How does a small helical protein grip a surface made of aromatic rings and very small side chains, with positive charges along one edge? Rings offer broad greasy faces, glycine and alanine leave hollows to fill, and charges need water or a partner. That was the problem posed by this site on a HAD-superfamily hydrolase (subfamily IA, variant 1) from an uncultured Spirochaetota bacterium.

Here is the target: MAIQALGFDLDGTLYPAWKMYGASAGLAFRYGTFLRAFAKARKILRDPGLMLRYENGAVENLAAFRDLQARIVAERLSSSIGDIKSLIDTIIYGKVEESFHSLQPYPDLIPCLEALRSAGFKLGLLSDLPPERKLSLMGLERFFHRSLCSEDSGSLKPDRRPFLALAAALDLPPASILYVGNKEAYDIRGARSVGMKTALLGSGRGSEADFCFRRWKDFNNWFFEGAGRLI

And here is the starting binder, of 82 residues: MSLKELLEKLLKLVQENPDDYEKLEKMLKEVEEAFKKSNDYSDDSRKIIKFFLKAMRMALNKGMIDFFEIFVKALIDHVDHQ

Every structure and every shift in binding came from computation, not experiment.

The site ran from the target's W18 and Y21, past G22, A25 and A28, to F29 and R36, and the binder faced it with its third and fourth helices. Each round altered the best design so far, which I'll call the parent. Replacements were always in the binder, and the residues they touched were the target's.

Round one brought M58→W, M64→Y and F71→Y. Both methionines had rested on F29, and F71 on A25 and F29. The binder was now predicted to bind more readily, and this became the parent. W58 covered A28 and F29, Y64 reached from its loop to R36, and Y71 kept A25, while the binder's A55 and A59 left F29. Broader rings may have helped, but no single replacement could claim the gain.

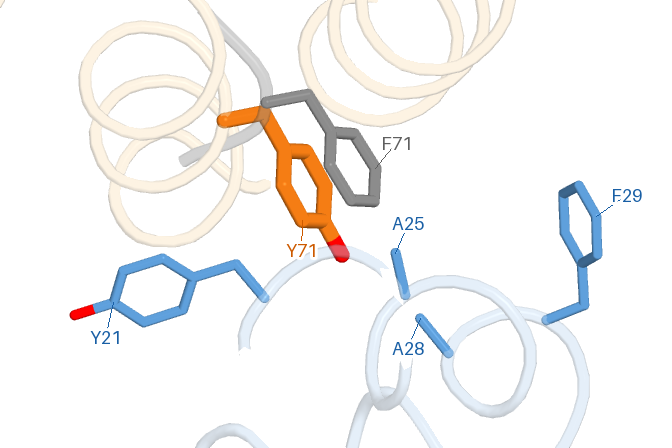
F71→Y near the target's Y21, A25, A28 and F29, with the old side chain gray, the new one orange and the target's residues blue. In every panel, a dashed line is a polar contact in that particular model; the text follows the consensus of the predictions, so the two can differ.

Round two paired F67→L with H78→Q. F67 had lain against A28, G32, L35 and R36, and H78 against W18, with a hydrogen bond. Per the model, recognition was probably badly impaired. L67 kept only R36, and Q78 touched W18 without the bond. Losing ring surface at either end could have been responsible.

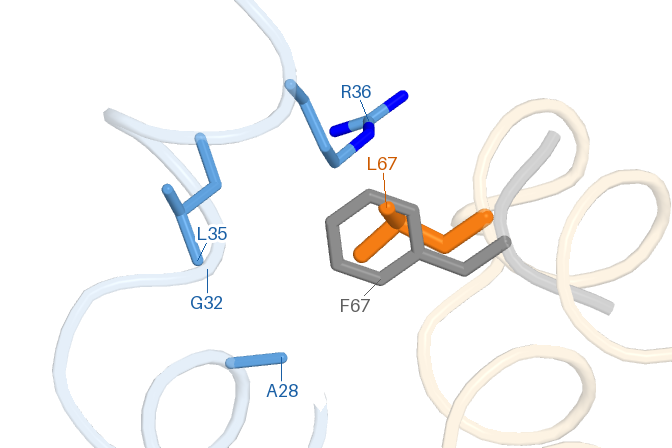
F67→L with the target's A28, G32, L35 and R36.

Round three combined D66→A, Y71→F and H78→K, changing a salt bridge partner of R36, a contact with A25 and the ring beside W18. The predicted interface was far worse than the parent's, with no reliable placement of the binder. Removing a negative charge and adding a positive one may have suited this positively edged site poorly.

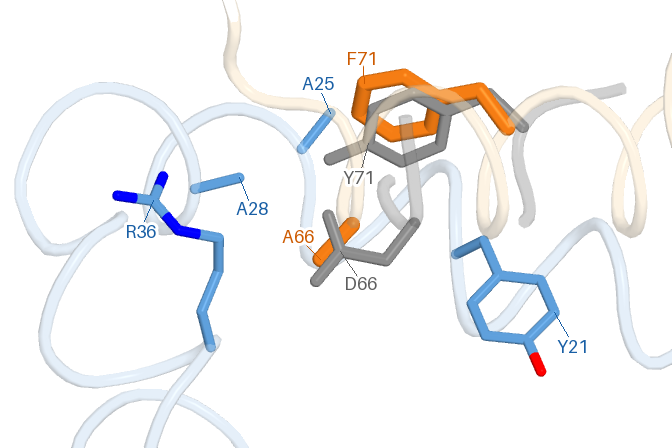
Y71→F and D66→A with the target's Y21, A25, A28 and R36.

Round four made F51→Y, F67→I and D77→I. F51 had covered G22 and A25, F67 the patch around G32, and D77 had touched W18 and hydrogen-bonded to the backbone of A17 and W18. The variant was computed to be much the weaker binder, and its position was uncertain. Isoleucine could not have made those bonds, though that was only one suspect.

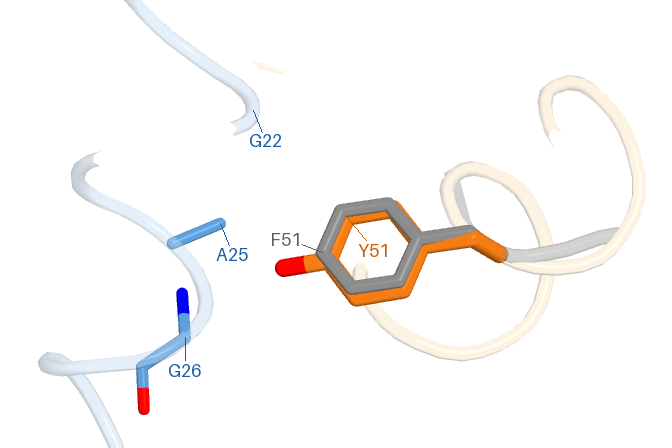
F51→Y, laid onto the parent's pose, with the target's G22, A25 and G26.

Round five tried W58→R alone, where the indole had covered A28 and F29. Carrying it, the binder was expected to attach far less firmly. Arginine merely grazed F29, suggesting that a flexible, charged chain was a poor cover for this greasy patch.

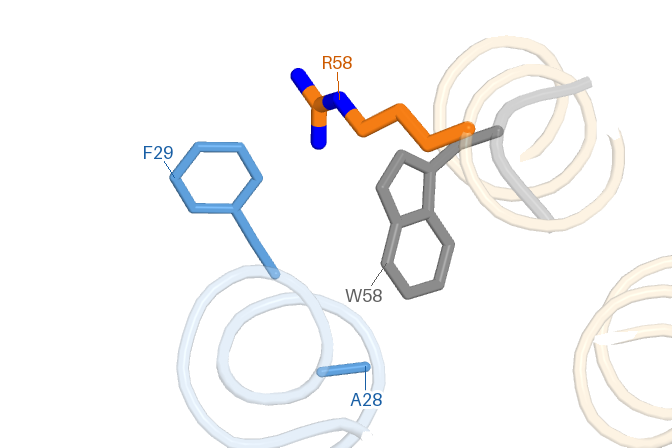
W58→R with the target's A28 and F29.

Round six took F51→Y, over G22 and A25, with A74→V, against W18 and Y21, and D77→F, at the backbone of A17 and W18. The prediction placed it far below the parent. No dependable complex emerged, so crowding and lost hydrogen bonds remained guesses.

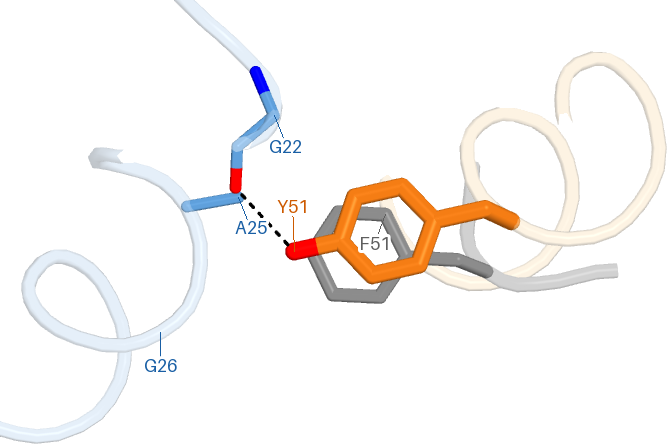
F51→Y with the target's G22, A25 and G26.

Round seven was I70→V, at a residue touching Y21. The binder was predicted to bind about as before, and the parent stayed. Valine still reached Y21, so the extra carbon apparently mattered little.

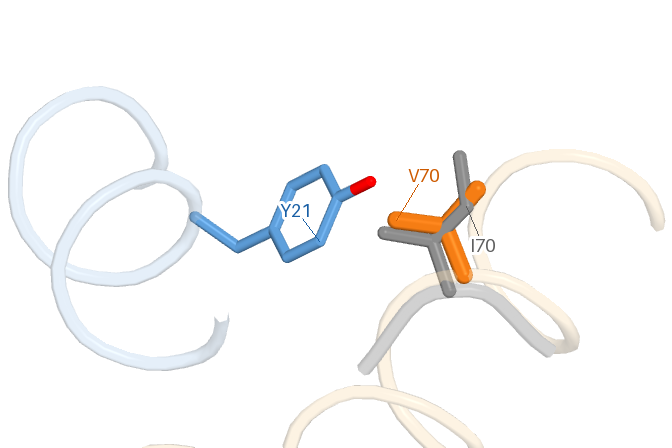
I70→V with the target's Y21.

Round eight joined D66→N, at the salt bridge to R36, with F67→Y, over A28, G32, L35 and R36. In the model, recognition probably suffered severely, and the binder found no settled position. Either the lost charge or a hydroxyl pushed into a nonpolar patch might explain it.

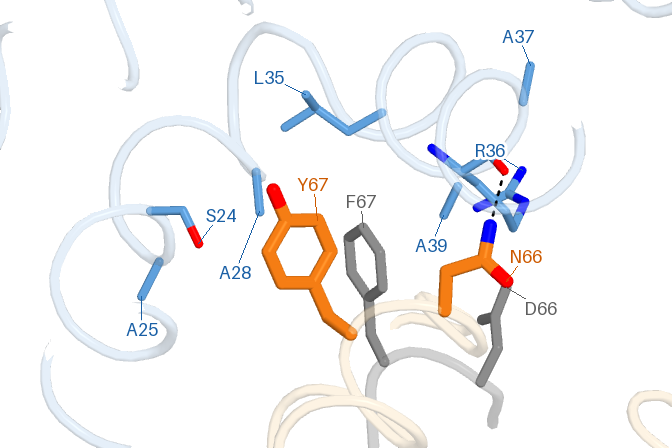
F67→Y and D66→N with target residues including A28, L35, R36 and A39.

Round nine introduced Y71→P, where the ring had met A25. The modelled interface was far poorer than the parent's, and its geometry unresolved. Proline lacks a backbone amide hydrogen, so it probably disturbed the fourth helix as well as removing the ring.

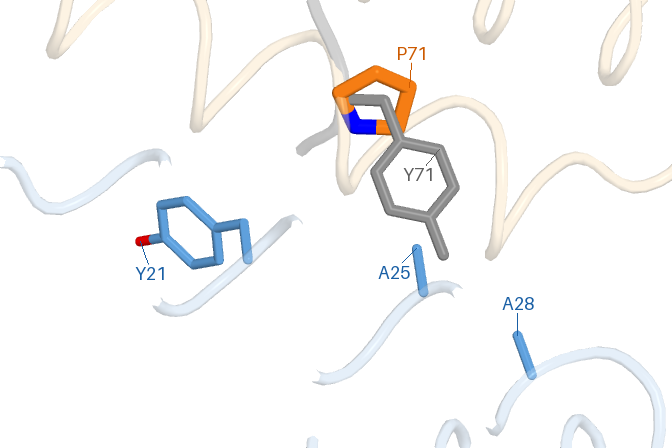
Y71→P with the target's Y21, A25 and A28.

Round ten enlarged the ring over A28, G32, L35 and R36 with F67→W. This variant came out as a much weaker binder in the prediction. Tryptophan kept the other contacts but lost G32. I would infer that shape mattered here, beyond simply being aromatic.

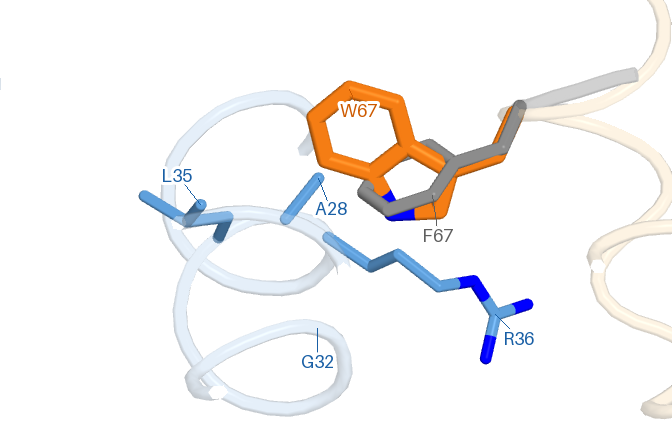
F67→W with the target's A28, G32, L35 and R36.

Round eleven made I48→N, beside W18, and Y64→F, beside R36. The binder was expected to hold with about equal firmness, and neither replacement was kept. N48 still met W18, and F64 touched G32 as well as R36. Both positions looked tolerant, unless opposing effects had cancelled.

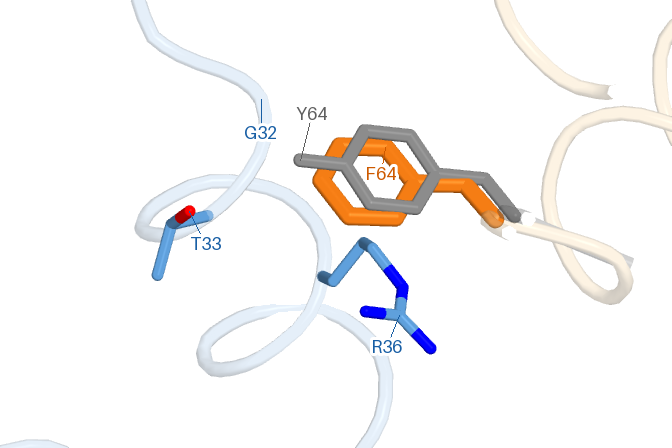
Y64→F with the target's G32, T33 and R36.

Round twelve tested F67→R, on that same patch from A28 to R36. The calculation put it far beneath the parent and gave no trustworthy arrangement. Arginine presumably fitted the patch poorly and brought a like charge close to R36.

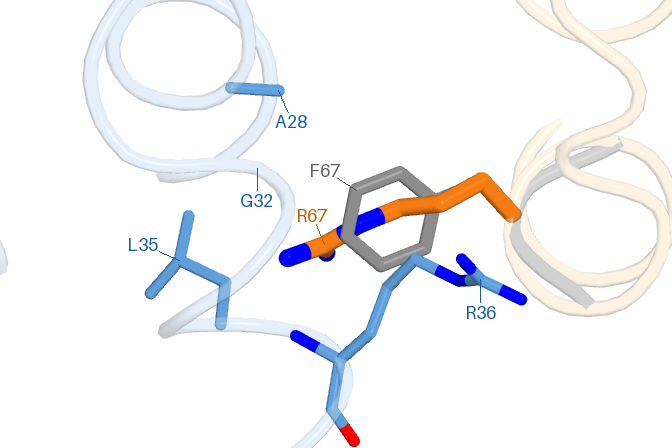
F67→R, laid onto the parent's pose, with the target's A28, G32, L35 and R36.

Round thirteen coupled F52→L with A74→R. Both old residues had touched W18 and Y21, and F52 also G22. The binder was predicted to bind far less readily, with no clear docking position. Perhaps leucine underfilled the space by those rings, or arginine overfilled it.

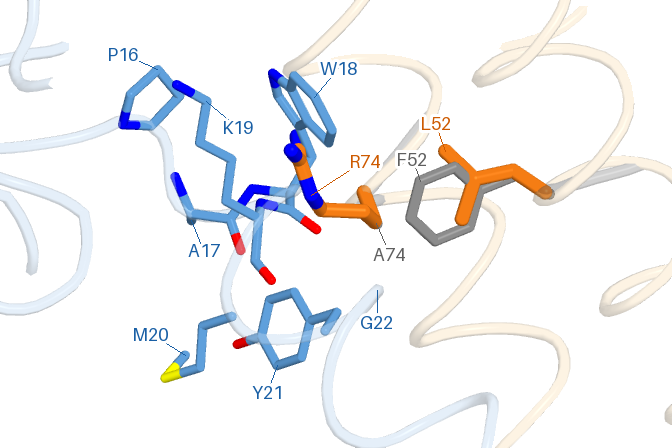
A74→R and F52→L, laid onto the parent's pose, with the target's P16 through G22.

Round fourteen used F52→M, against W18, Y21 and G22, and Y71→I, against A25. By the model's account, recognition was probably much diminished. With no credible structure, I could only suspect that the aliphatic chains missed the flat fit of the rings.

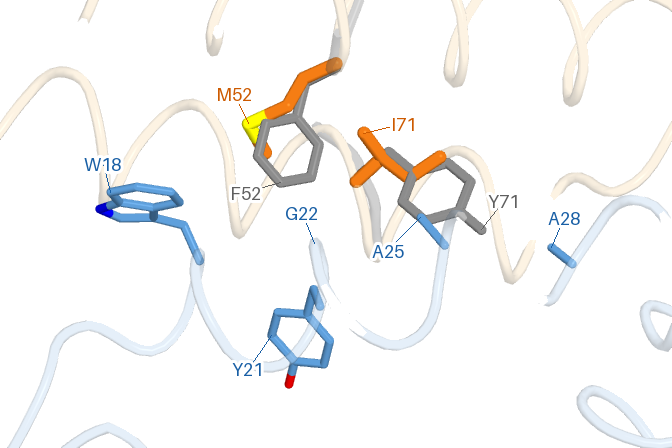
F52→M and Y71→I with the target's W18, Y21, G22, A25 and A28.

Round fifteen paired F51→V, over G22 and A25, with H78→F, at the hydrogen bond to W18. The predicted interface was better than the parent's, and both were carried forward. V51 kept A25, and F78 lay against W18 without that bond, which was evidently dispensable. The binder's F52 and A55 gained A25 and W58 gained G32, while F67 left A28 and G32, and D77 lost its bond to A17. The smaller valine may have let the helices resettle, or phenylalanine may have suited the indole better.

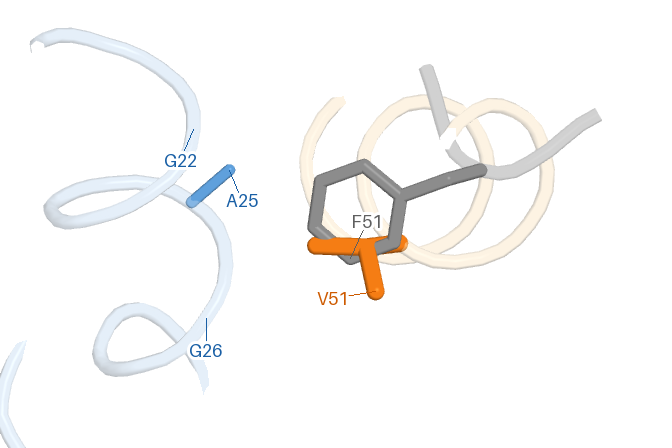
F51→V with the target's G22, A25 and G26.

Round sixteen made A55→L, next to A25, and H81→S, which replaced a residue with no steady contact by then. The variant was modelled as the stronger binder and became the parent. L55 spanned A25 and F29, while S81 only brushed W18. The binder's Y71 gained Y21, though V51 and F52 left A25 and Y64 left T33. Leucine filling a hollow was the likelier cause, but it was not tested alone.

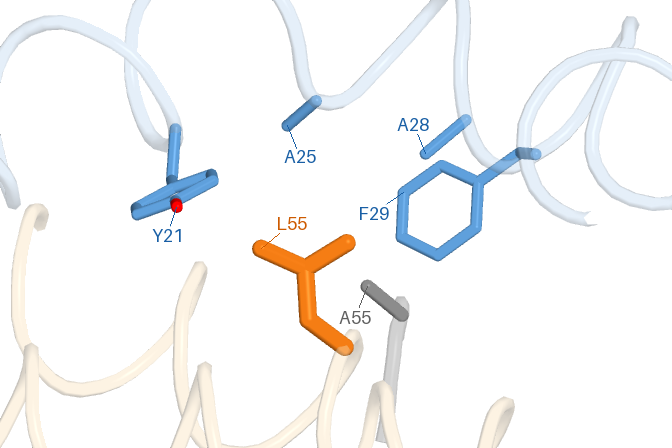
A55→L with the target's Y21, A25, A28 and F29.

Round seventeen combined F52→Y, against W18, Y21 and G22, with F67→M, where the ring now met R36 and A39. With these, the binder was expected to attach much less firmly, and could not be placed with any certainty. A buried hydroxyl or a lost ring could each have been costly.

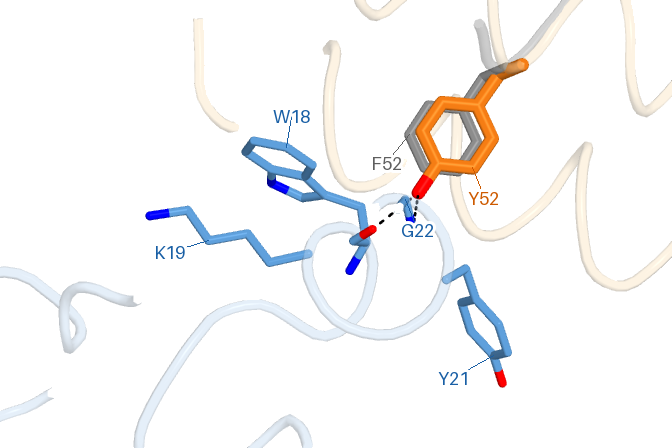
F52→Y with the target's W18, K19, Y21 and G22.

Round eighteen was D77→E, at an aspartate that now only skimmed W18. The prediction set it above the parent, and it was kept. E77 lay against P16, A17 and W18, and hydrogen-bonded to Y106 and to the backbone of A17 and W18. One more methylene apparently brought the carboxylate back within reach of its partners.

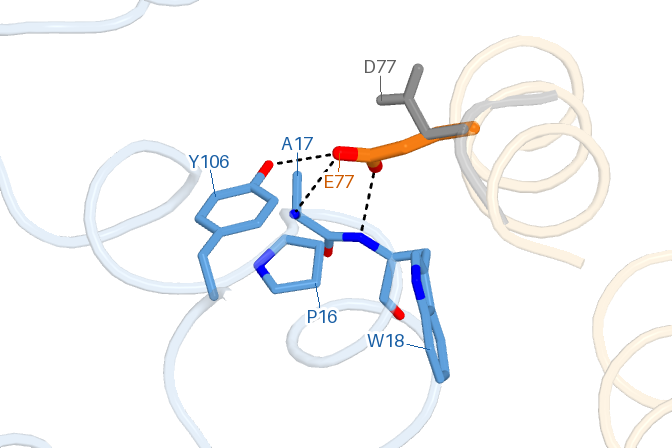
D77→E with the target's P16, A17, W18 and Y106.

That gave the best design overall, predicted to be far better than the start, with a confidently modelled interface. It carried F51→V, A55→L, M58→W, M64→Y, F71→Y, D77→E, H78→F and H81→S.

Its sequence was: MSLKELLEKLLKLVQENPDDYEKLEKMLKEVEEAFKKSNDYSDDSRKIIKVFLKLMRWALNKGYIDFFEIYVKALIEFVDSQ

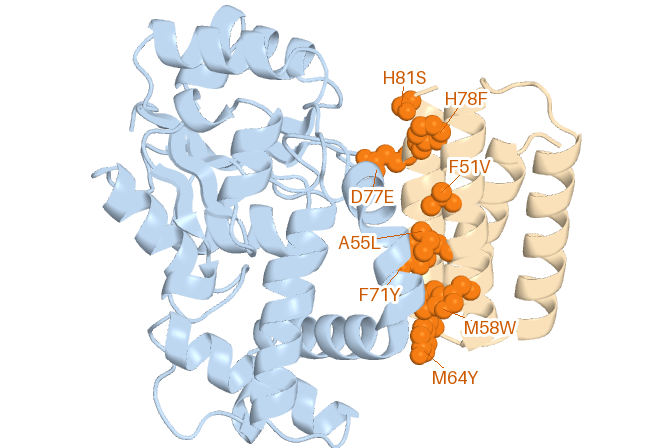
The final complex, with the target pale blue, the binder pale orange and the side chains that differ from the start as orange spheres.

So what did this target want? The predictions favored a nonpolar middle with an acid at each end. On the binder, F52 and F78 met the target's W18, F52 and Y71 met Y21, L55 and W58 covered the stretch from A25 to F29, and F67 lay against L35, R36 and A39. At one end, E77 reached the target's A17 and W18 backbone and Y106. At the other, D66 formed salt bridges with R36 and K40, while Y64 hydrogen-bonded to T33. Positions 48, 64 and 70 appeared to allow some latitude, and valine sufficed at 51.

The predictions argued most directly against arginine at 58 or 67, tryptophan at 67 and proline at 71. They also favored keeping F52, a small residue at 74 and both acids, although losses there came only alongside other replacements.